# Antibody Fv variants against a 4-fold beta flower protein

This site asks a binder to satisfy two kinds of chemistry at once. Its strands present aromatic rings that need nonpolar cover, while its loops offer polar groups that need hydrogen-bond partners if buried. The target is a 4-fold beta flower protein from Eubacteriales, or possibly one domain of it.

Target sequence: MTTYFYDQKSGNPVCYSSNAKDYYTMNGVAYAYVKNGYWYSYKDNSWIGWQKDNWLYDSNGNPLYFTEKR

Starting Fv: VH: EVQLLESGGGLVQPGGSLRLSCAASGFTVSSHKMSWVRQAPGKGLEWVSAIIVVGDSTYYADSVKGRFTISRDNSKNTLYLQMNSLRAEDTAVYYCAKFELDRELRYFWGQGTLVTVSS VL: DIVMTQSPDSLAVSLGERATINCKSSQSLLDSEFQITYLAWYQQKPGQPPKLLIYWASTRASGVPDRFSGSGSGTDFTLTISSLQAEDVAVYYCQQQLEAERTFGQGTKVEIK

Nothing here is measured in a lab: all structures and outcomes are computed. Heavy- and light-chain residues carry the prefixes H: and L:, target residues carry none, and numbering is sequential along each chain. Each variant is built on and compared with the template, the best design up to that point.

## H:Asp102Asn + L:Tyr38Lys

This pair of replacements loosens the predicted grip on the target. In the template, L:Tyr38 lies against Asn12 and hydrogen-bonds to the Pro13 backbone, while H:Asp102 only grazes Tyr4. The variant cannot be placed reliably. Trading a ring for a flexible cation may be the cost, but both replacements alter charge and their effects cannot be separated.

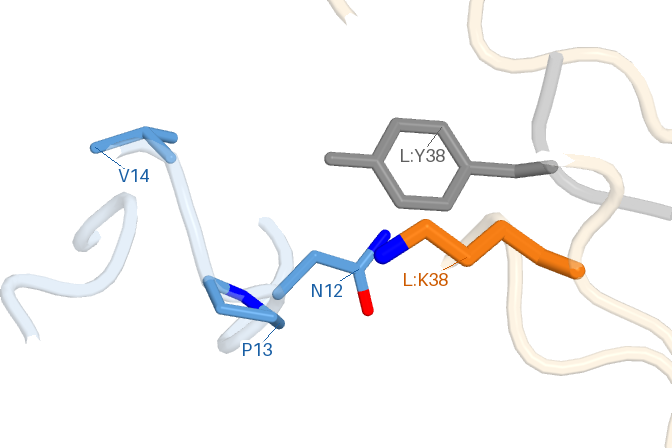
L:Tyr38Lys near Asn12, Pro13 and Val14, with the old side chain gray, the new one orange and target residues blue. Each close-up shows one of several predicted models, with close polar atoms joined by dashes; the discussion ignores those that don't recur across predictions.

## H:Ser31Asn + H:Leu101Phe

These replacements count as roughly neutral for predicted binding. H:Leu101 covers Tyr4, Pro13 and Met26, whereas the phenylalanine only brushes Pro13. Meanwhile H:Asn31 settles against Glu68, and H:His32 gains a hydrogen bond to it. Gains and losses appear to cancel, and the template stays.

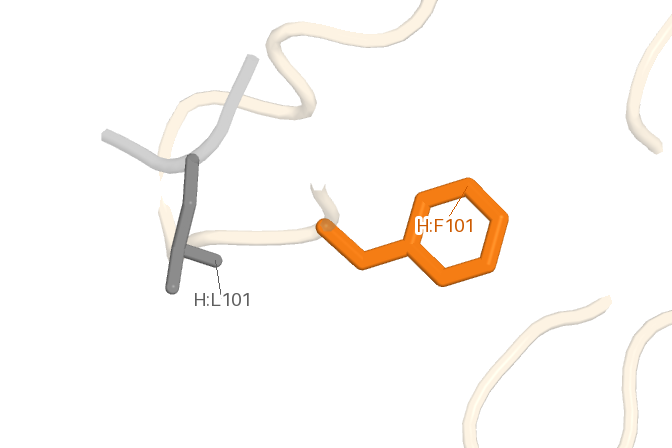
H:Leu101Phe, with the old binder laid onto the new pose and no target residue close enough to draw.

## H:His32Pro + H:Ser57Arg

Against the template, this variant is predicted to be a better binder, and it becomes the new template. Where histidine hardly reaches Glu68, H:Pro32 rests against both Glu68 and Tyr6. H:Arg57 hydrogen-bonds to Gln8 and leans on Phe66, where serine had no lasting contact. Proline's rigid ring suits an aromatic neighbour, though either replacement could supply the gain.

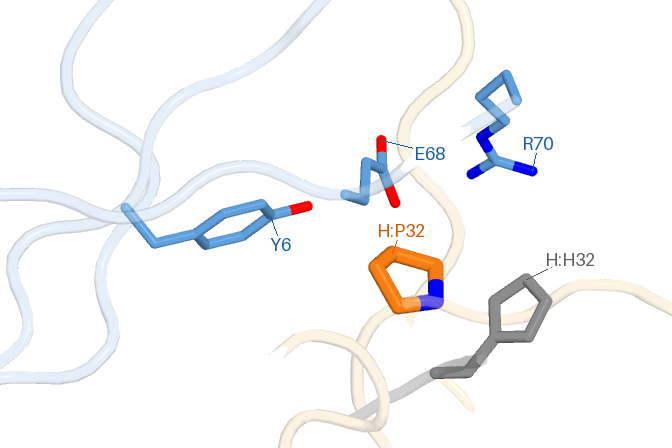
H:His32Pro beside Tyr6, Glu68 and Arg70.

## L:Glu33Asp + L:Leu98Thr

The modelled binder underperforms the template. L:Glu33 lies along Tyr31 and hydrogen-bonds to it, but aspartate, one carbon shorter, keeps only marginal contact. L:98 skims Ser10 and Asn12 in either form, so lost reach at L:33 is the likelier cause.

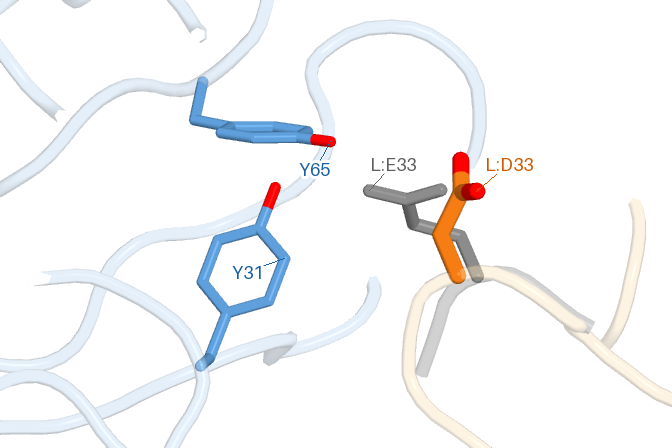
L:Glu33Asp beside Tyr31 and Tyr65.

## H:Phe99Tyr

Predicted affinity with H:Phe99Tyr is similar to the template's, and the replacement is not kept. The tyrosine gives up phenylalanine's contact with Pro13 and finds no stable partner. H:Pro32 also leaves Tyr6, while a new backbone hydrogen bond from H:Leu101 to Tyr4 may compensate.

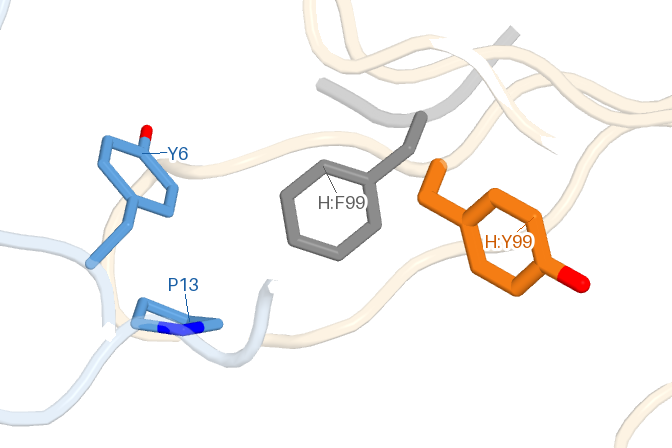
H:Phe99Tyr near Tyr6 and Pro13.

## L:Trp56Leu + L:Gln97Asn

With these two replacements, the hold on the target is expected to loosen. L:Leu56 still meets Met26, and L:Asn97 keeps the backbone hydrogen bond to Asn12. A close approach between the like charges of L:Asp31 and Asp7 even disappears. The contacts do not explain the loss.

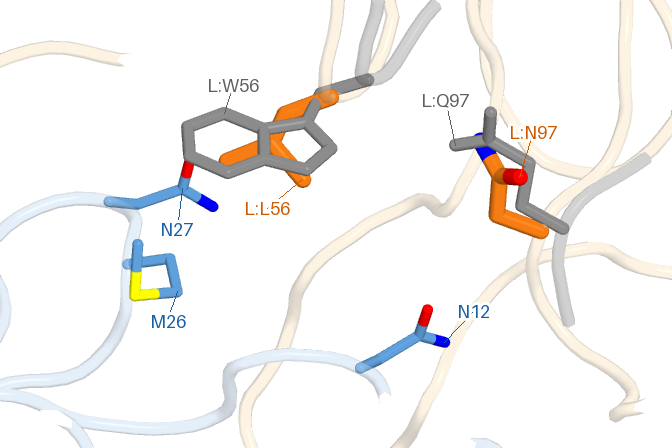
L:Trp56Leu + L:Gln97Asn with Asn12, Met26 and Asn27.

## H:Ile52Val + H:Arg103Trp + L:Ile36His + L:Ala100Phe

These four replacements weaken the modelled grip. L:Phe100 spreads from Gln8 to Gly11, where alanine met only Ser10, and H:Val52 trades Gly11 for Trp55 while keeping Phe66. However, H:Trp103 loses the backbone hydrogen bond to Tyr4, and L:His36 loosens contact with Met26. Hydrogen bonds from H:Arg57 to Gln8 and L:Gln35 to Asn27 also go. Extra bulk on the polar loop does not seem to repay these losses.

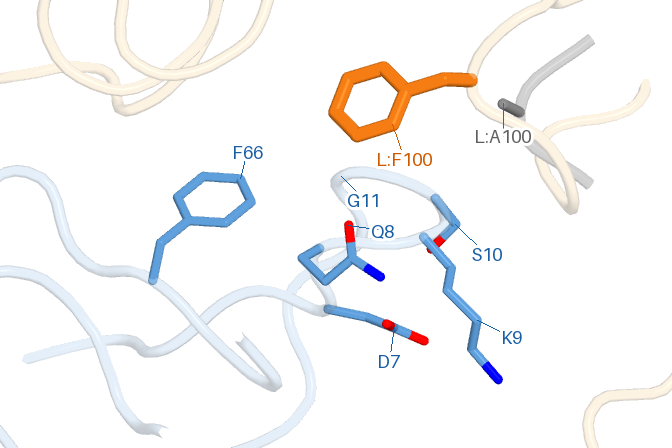
L:Ala100Phe beside the Asp7 to Gly11 stretch and Phe66.

## H:Arg57Lys + H:Phe99Ile + H:Arg103Asn + L:Leu98Asn

This set is about neutral for predicted binding and is not carried forward. H:Lys57 keeps Phe66 but drops the Gln8 hydrogen bond, H:Ile99 leaves Pro13, and H:Asn103 merely grazes Tyr4. L:98 remains peripheral. New nonpolar contacts from H:Ile52 and H:Val54 to Tyr6, and separation of L:Asp31 from Asp7, may offset the losses.

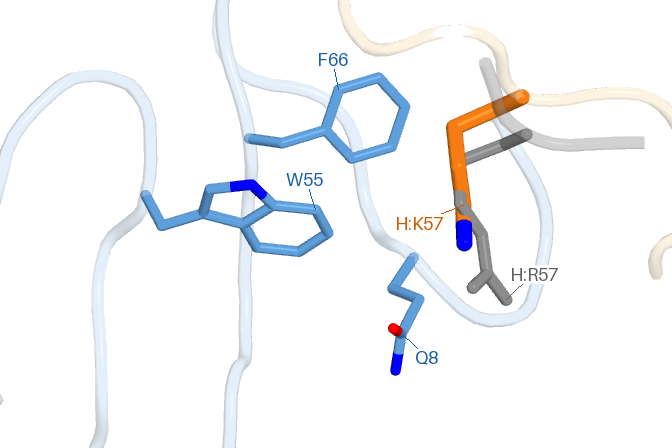
H:Arg57Lys with Gln8, Trp55 and Phe66.

## H:Leu101Ile + H:Asp102Met + H:Arg103Tyr + L:Phe34Asn

This variant is predicted to be a far poorer binder than the template. No dependable arrangement of the complex emerges. It rewrites the CDR-H3 stretch facing Tyr4 and removes the L:Phe34 ring from Val14, Thr25, Tyr31 and Tyr65. A small amide is a poor chemical match for that largely nonpolar patch, but any of the four could contribute.

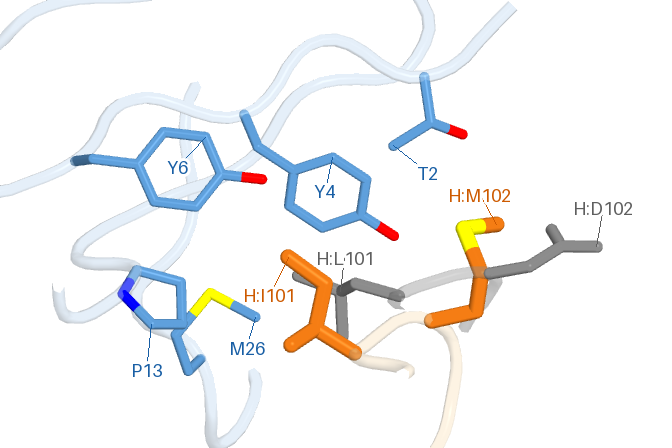
H:Leu101Ile + H:Asp102Met near Tyr4, Tyr6, Pro13 and Met26.

## H:Lys33Tyr

With H:Lys33Tyr, the modelled binder outperforms the template and takes its place. Lysine skims Gly11, and tyrosine does little more, lightly touching Ser10 and Gly11. The benefit may be indirect: H:Pro32 gains Phe66 and H:Ile52 gains Ser10, although H:Tyr59 loses its hydrogen bond to the Gln8 backbone. An uncharged ring may seat these neighbours better than a flexible cation.

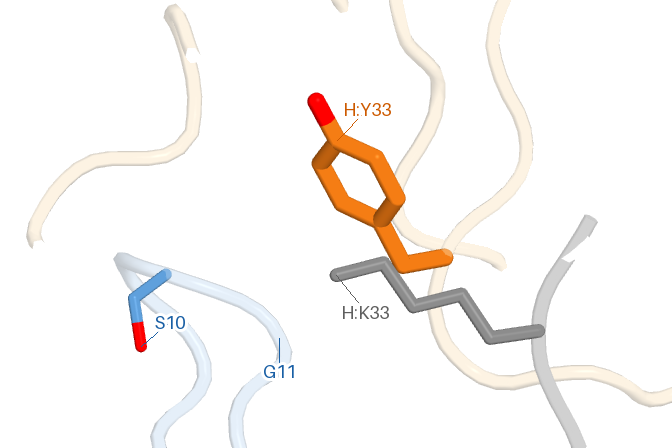
H:Lys33Tyr beside Ser10 and Gly11.

## H:Ile52Arg + H:Val54Ile + H:Arg57Thr + H:Phe99Met

Predicted affinity is far lower than the template's. H:Ile52 bridges Ser10, Gly11 and Phe66; arginine abandons all three for Gln8, hydrogen-bonding to its backbone. H:Thr57 loses its own link to Gln8, H:Met99 leaves Pro13, and H:Ile54 keeps Trp55 and Phe66. Putting a charge in place of the nonpolar bridge is a plausible cause, though not an isolated one.

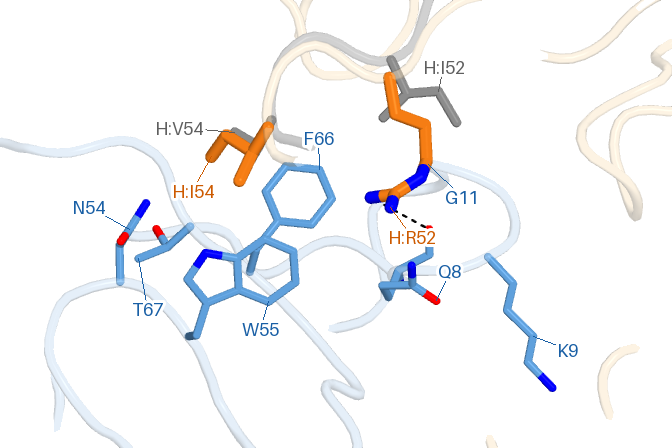
H:Ile52Arg + H:Val54Ile near Gln8, Gly11, Trp55 and Phe66.

## H:Val54Ala + H:Arg57Ser + H:Phe99Tyr + H:Leu101Phe

With these four replacements, the hold is expected to tighten, and the variant becomes the template. H:Tyr99 keeps Pro13, adds Tyr6 and hydrogen-bonds to the Gly11 backbone. H:Phe101 covers Tyr4, Pro13 and Met26, where leucine had retained only Pro13. H:Ala54 still meets Trp55 and Phe66, while H:Ser57 gives up the Gln8 hydrogen bond. Backbone bonds also form from H:Arg103 to Tyr4 and L:Phe34 to Asn27.

Both aromatic replacements appeared earlier in neutral variants, so their fit probably depends on each other or on the surrounding residues.

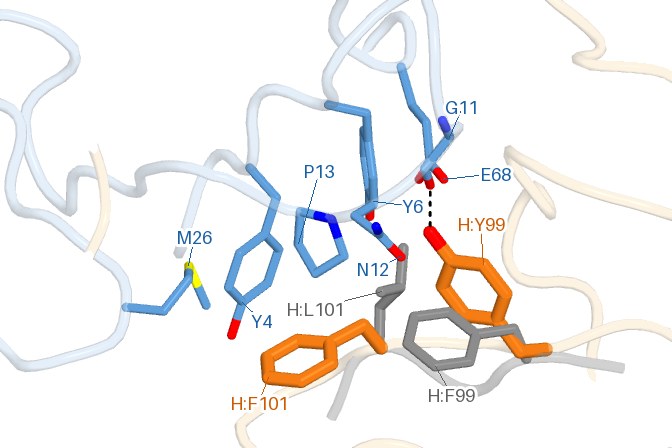
H:Leu101Phe + H:Phe99Tyr with Tyr4, Tyr6, Gly11, Pro13 and Met26.

## H:Pro32Asn + H:Ile52Gly + H:Tyr99Asp + H:Phe101Leu

This combination greatly loosens the predicted grip. H:32, H:52 and H:99 all lose sustained contact with the target, and H:Leu101 keeps only Pro13. Stripping their cover from Tyr6, Phe66 and the loop around Gly11 probably outweighs new contacts from H:Asp102 to Tyr4 and H:Arg103 to Tyr16.

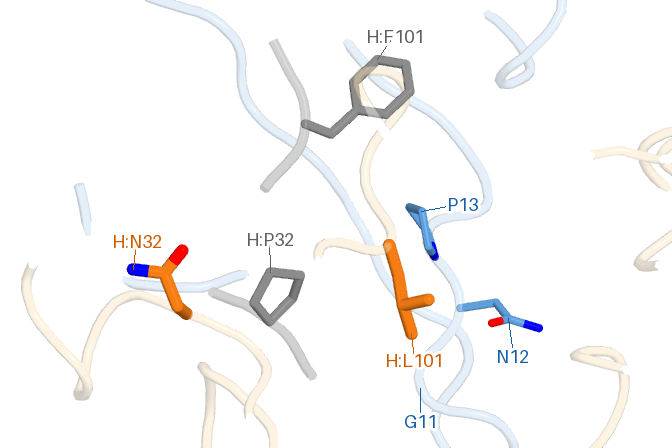
H:Phe101Leu + H:Pro32Asn with Gly11, Asn12 and Pro13, the old binder laid onto the new pose.

## L:Tyr38Phe + L:Ala100Thr

This pair counts as a loss for predicted binding. L:Phe38 meets Asn12 as tyrosine does, and L:Thr100 turns alanine's faint contact into a hydrogen bond with the Lys9 backbone. The backbone bond from L:Phe34 to Asn27 disappears, but these small changes offer no clear explanation.

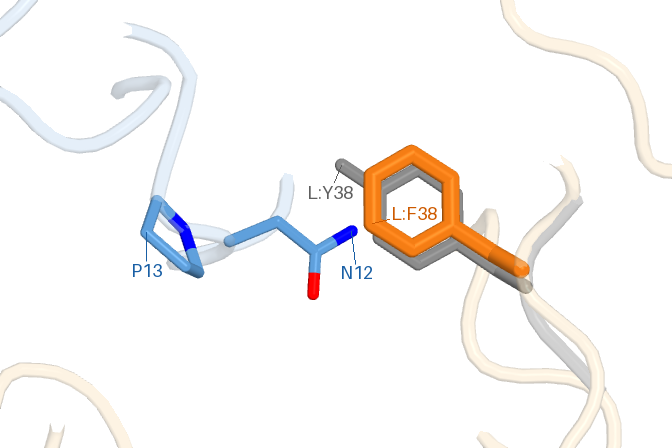
L:Tyr38Phe beside Asn12 and Pro13.

## H:Arg103Gly

H:Arg103Gly is predicted to leave binding about unchanged, and the template stays. Glycine retains the hydrogen bond to Tyr4, which uses the binder's backbone, so the arginine side chain appears dispensable. The L:Phe34 bond to Asn27 is lost here too, suggesting that it matters little.

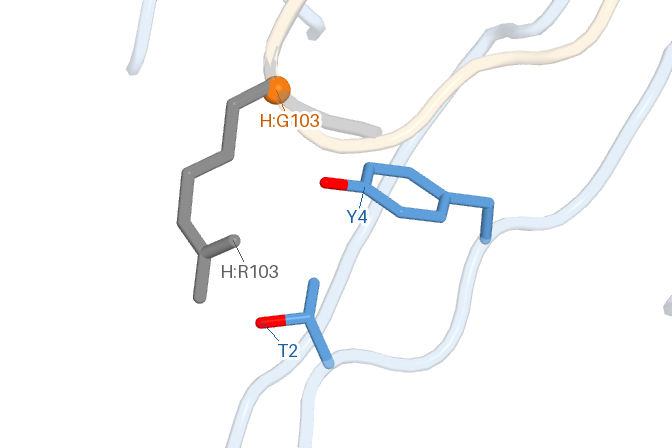
H:Arg103Gly near Thr2 and Tyr4.

## H:Pro32Ser + H:Phe101Leu

The modelled binder falls far short of the template. H:Ser32 loses proline's contacts with Tyr6 and Phe66, and H:Leu101 retreats from Tyr4 and Met26 to Pro13 alone. Even the L:Glu33 hydrogen bond to Tyr31 breaks. Losing proline's shape and rigidity may shift the whole interface, though the leucine could share responsibility.

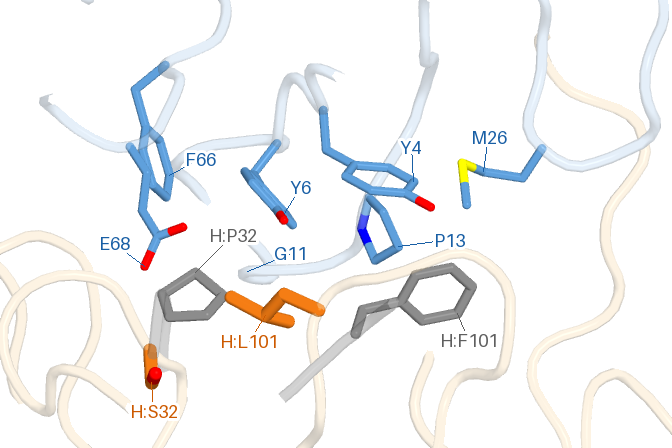
H:Phe101Leu + H:Pro32Ser with Tyr4, Tyr6, Pro13, Met26 and Phe66.

## H:Phe101Leu + L:Tyr38Phe

Predicted affinity is similar to the template's, and neither replacement is kept. H:Leu101 releases Met26 but holds Tyr4 and Pro13, while L:Phe38 stays against Asn12. Since both are tolerated here, H:Pro32Ser and L:Ala100Thr become the likelier causes of the losses in their respective pairs.

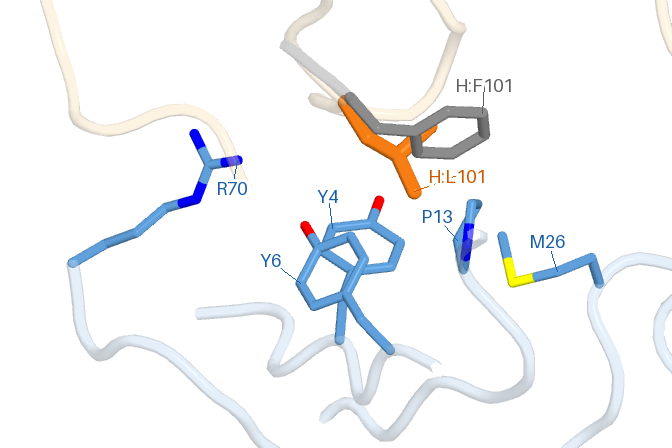
H:Phe101Leu near Tyr4, Tyr6, Pro13 and Met26.

## H:Ser31Trp + H:Pro32Ala + H:Arg103Leu + L:Phe34Thr

With these replacements, the hold is expected to loosen sharply. Of the patch under L:Phe34, threonine reaches only Val14, and neighbouring L:Glu33 and L:Gln35 lose their hydrogen bonds. H:Ala32 keeps Tyr6 but not Phe66, H:Leu103 loses the Tyr4 bond, and H:Trp31 finds no partner. Shrinking the side chains at L:34 and H:32 probably uncovers too much aromatic surface.

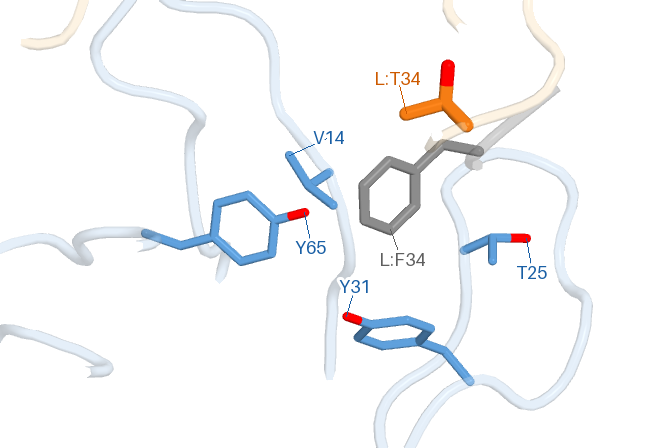
L:Phe34Thr with Val14, Thr25, Tyr31 and Tyr65.

## The best design and what the target wants

The best design carries H:His32Pro + H:Lys33Tyr + H:Val54Ala + H:Phe99Tyr + H:Leu101Phe, with H:57 back at serine and the light chain unchanged. It is predicted to bind far better than the starting Fv, with a confidently modelled interface.

Final Fv: VH: EVQLLESGGGLVQPGGSLRLSCAASGFTVSSPYMSWVRQAPGKGLEWVSAIIVAGDSTYYADSVKGRFTISRDNSKNTLYLQMNSLRAEDTAVYYCAKYEFDRELRYFWGQGTLVTVSS VL: DIVMTQSPDSLAVSLGERATINCKSSQSLLDSEFQITYLAWYQQKPGQPPKLLIYWASTRASGVPDRFSGSGSGTDFTLTISSLQAEDVAVYYCQQQLEAERTFGQGTKVEIK

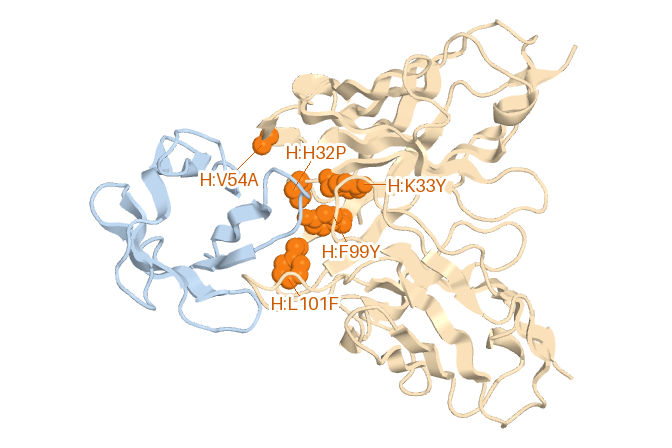
The whole final complex, target pale blue and binder pale orange, with side chains that differ from the start as orange spheres.

The predictions favor nonpolar cover for the target's rings: proline at H:32 against Tyr6 and Phe66, isoleucine at H:52 between Phe66 and the loop, and phenylalanine at L:34 over Val14, Thr25, Tyr31 and Tyr65. Alanine suffices at H:54 beside Trp55. H:101 takes phenylalanine or leucine over Tyr4 and Pro13. Tyrosine is favored at H:33, the only gain isolated to one replacement, and at H:99 when its surroundings let it reach the Gly11 backbone.

Around these, the models favor glutamate's reach from L:33 to Tyr31, a ring at L:38 against Asn12, and retaining L:Trp56 by Met26 and L:Gln97 by Asn12. L:Arg102, never varied, hydrogen-bonds to Ser10 and Asn12. Arginine appears optional at H:57 and H:103.

The predictions argue against small or polar residues at H:32, H:52 and L:34, a positive charge at H:52 or L:38, and anything larger than alanine at L:100. These warnings all come from combined replacements, so the evidence against any single one is provisional.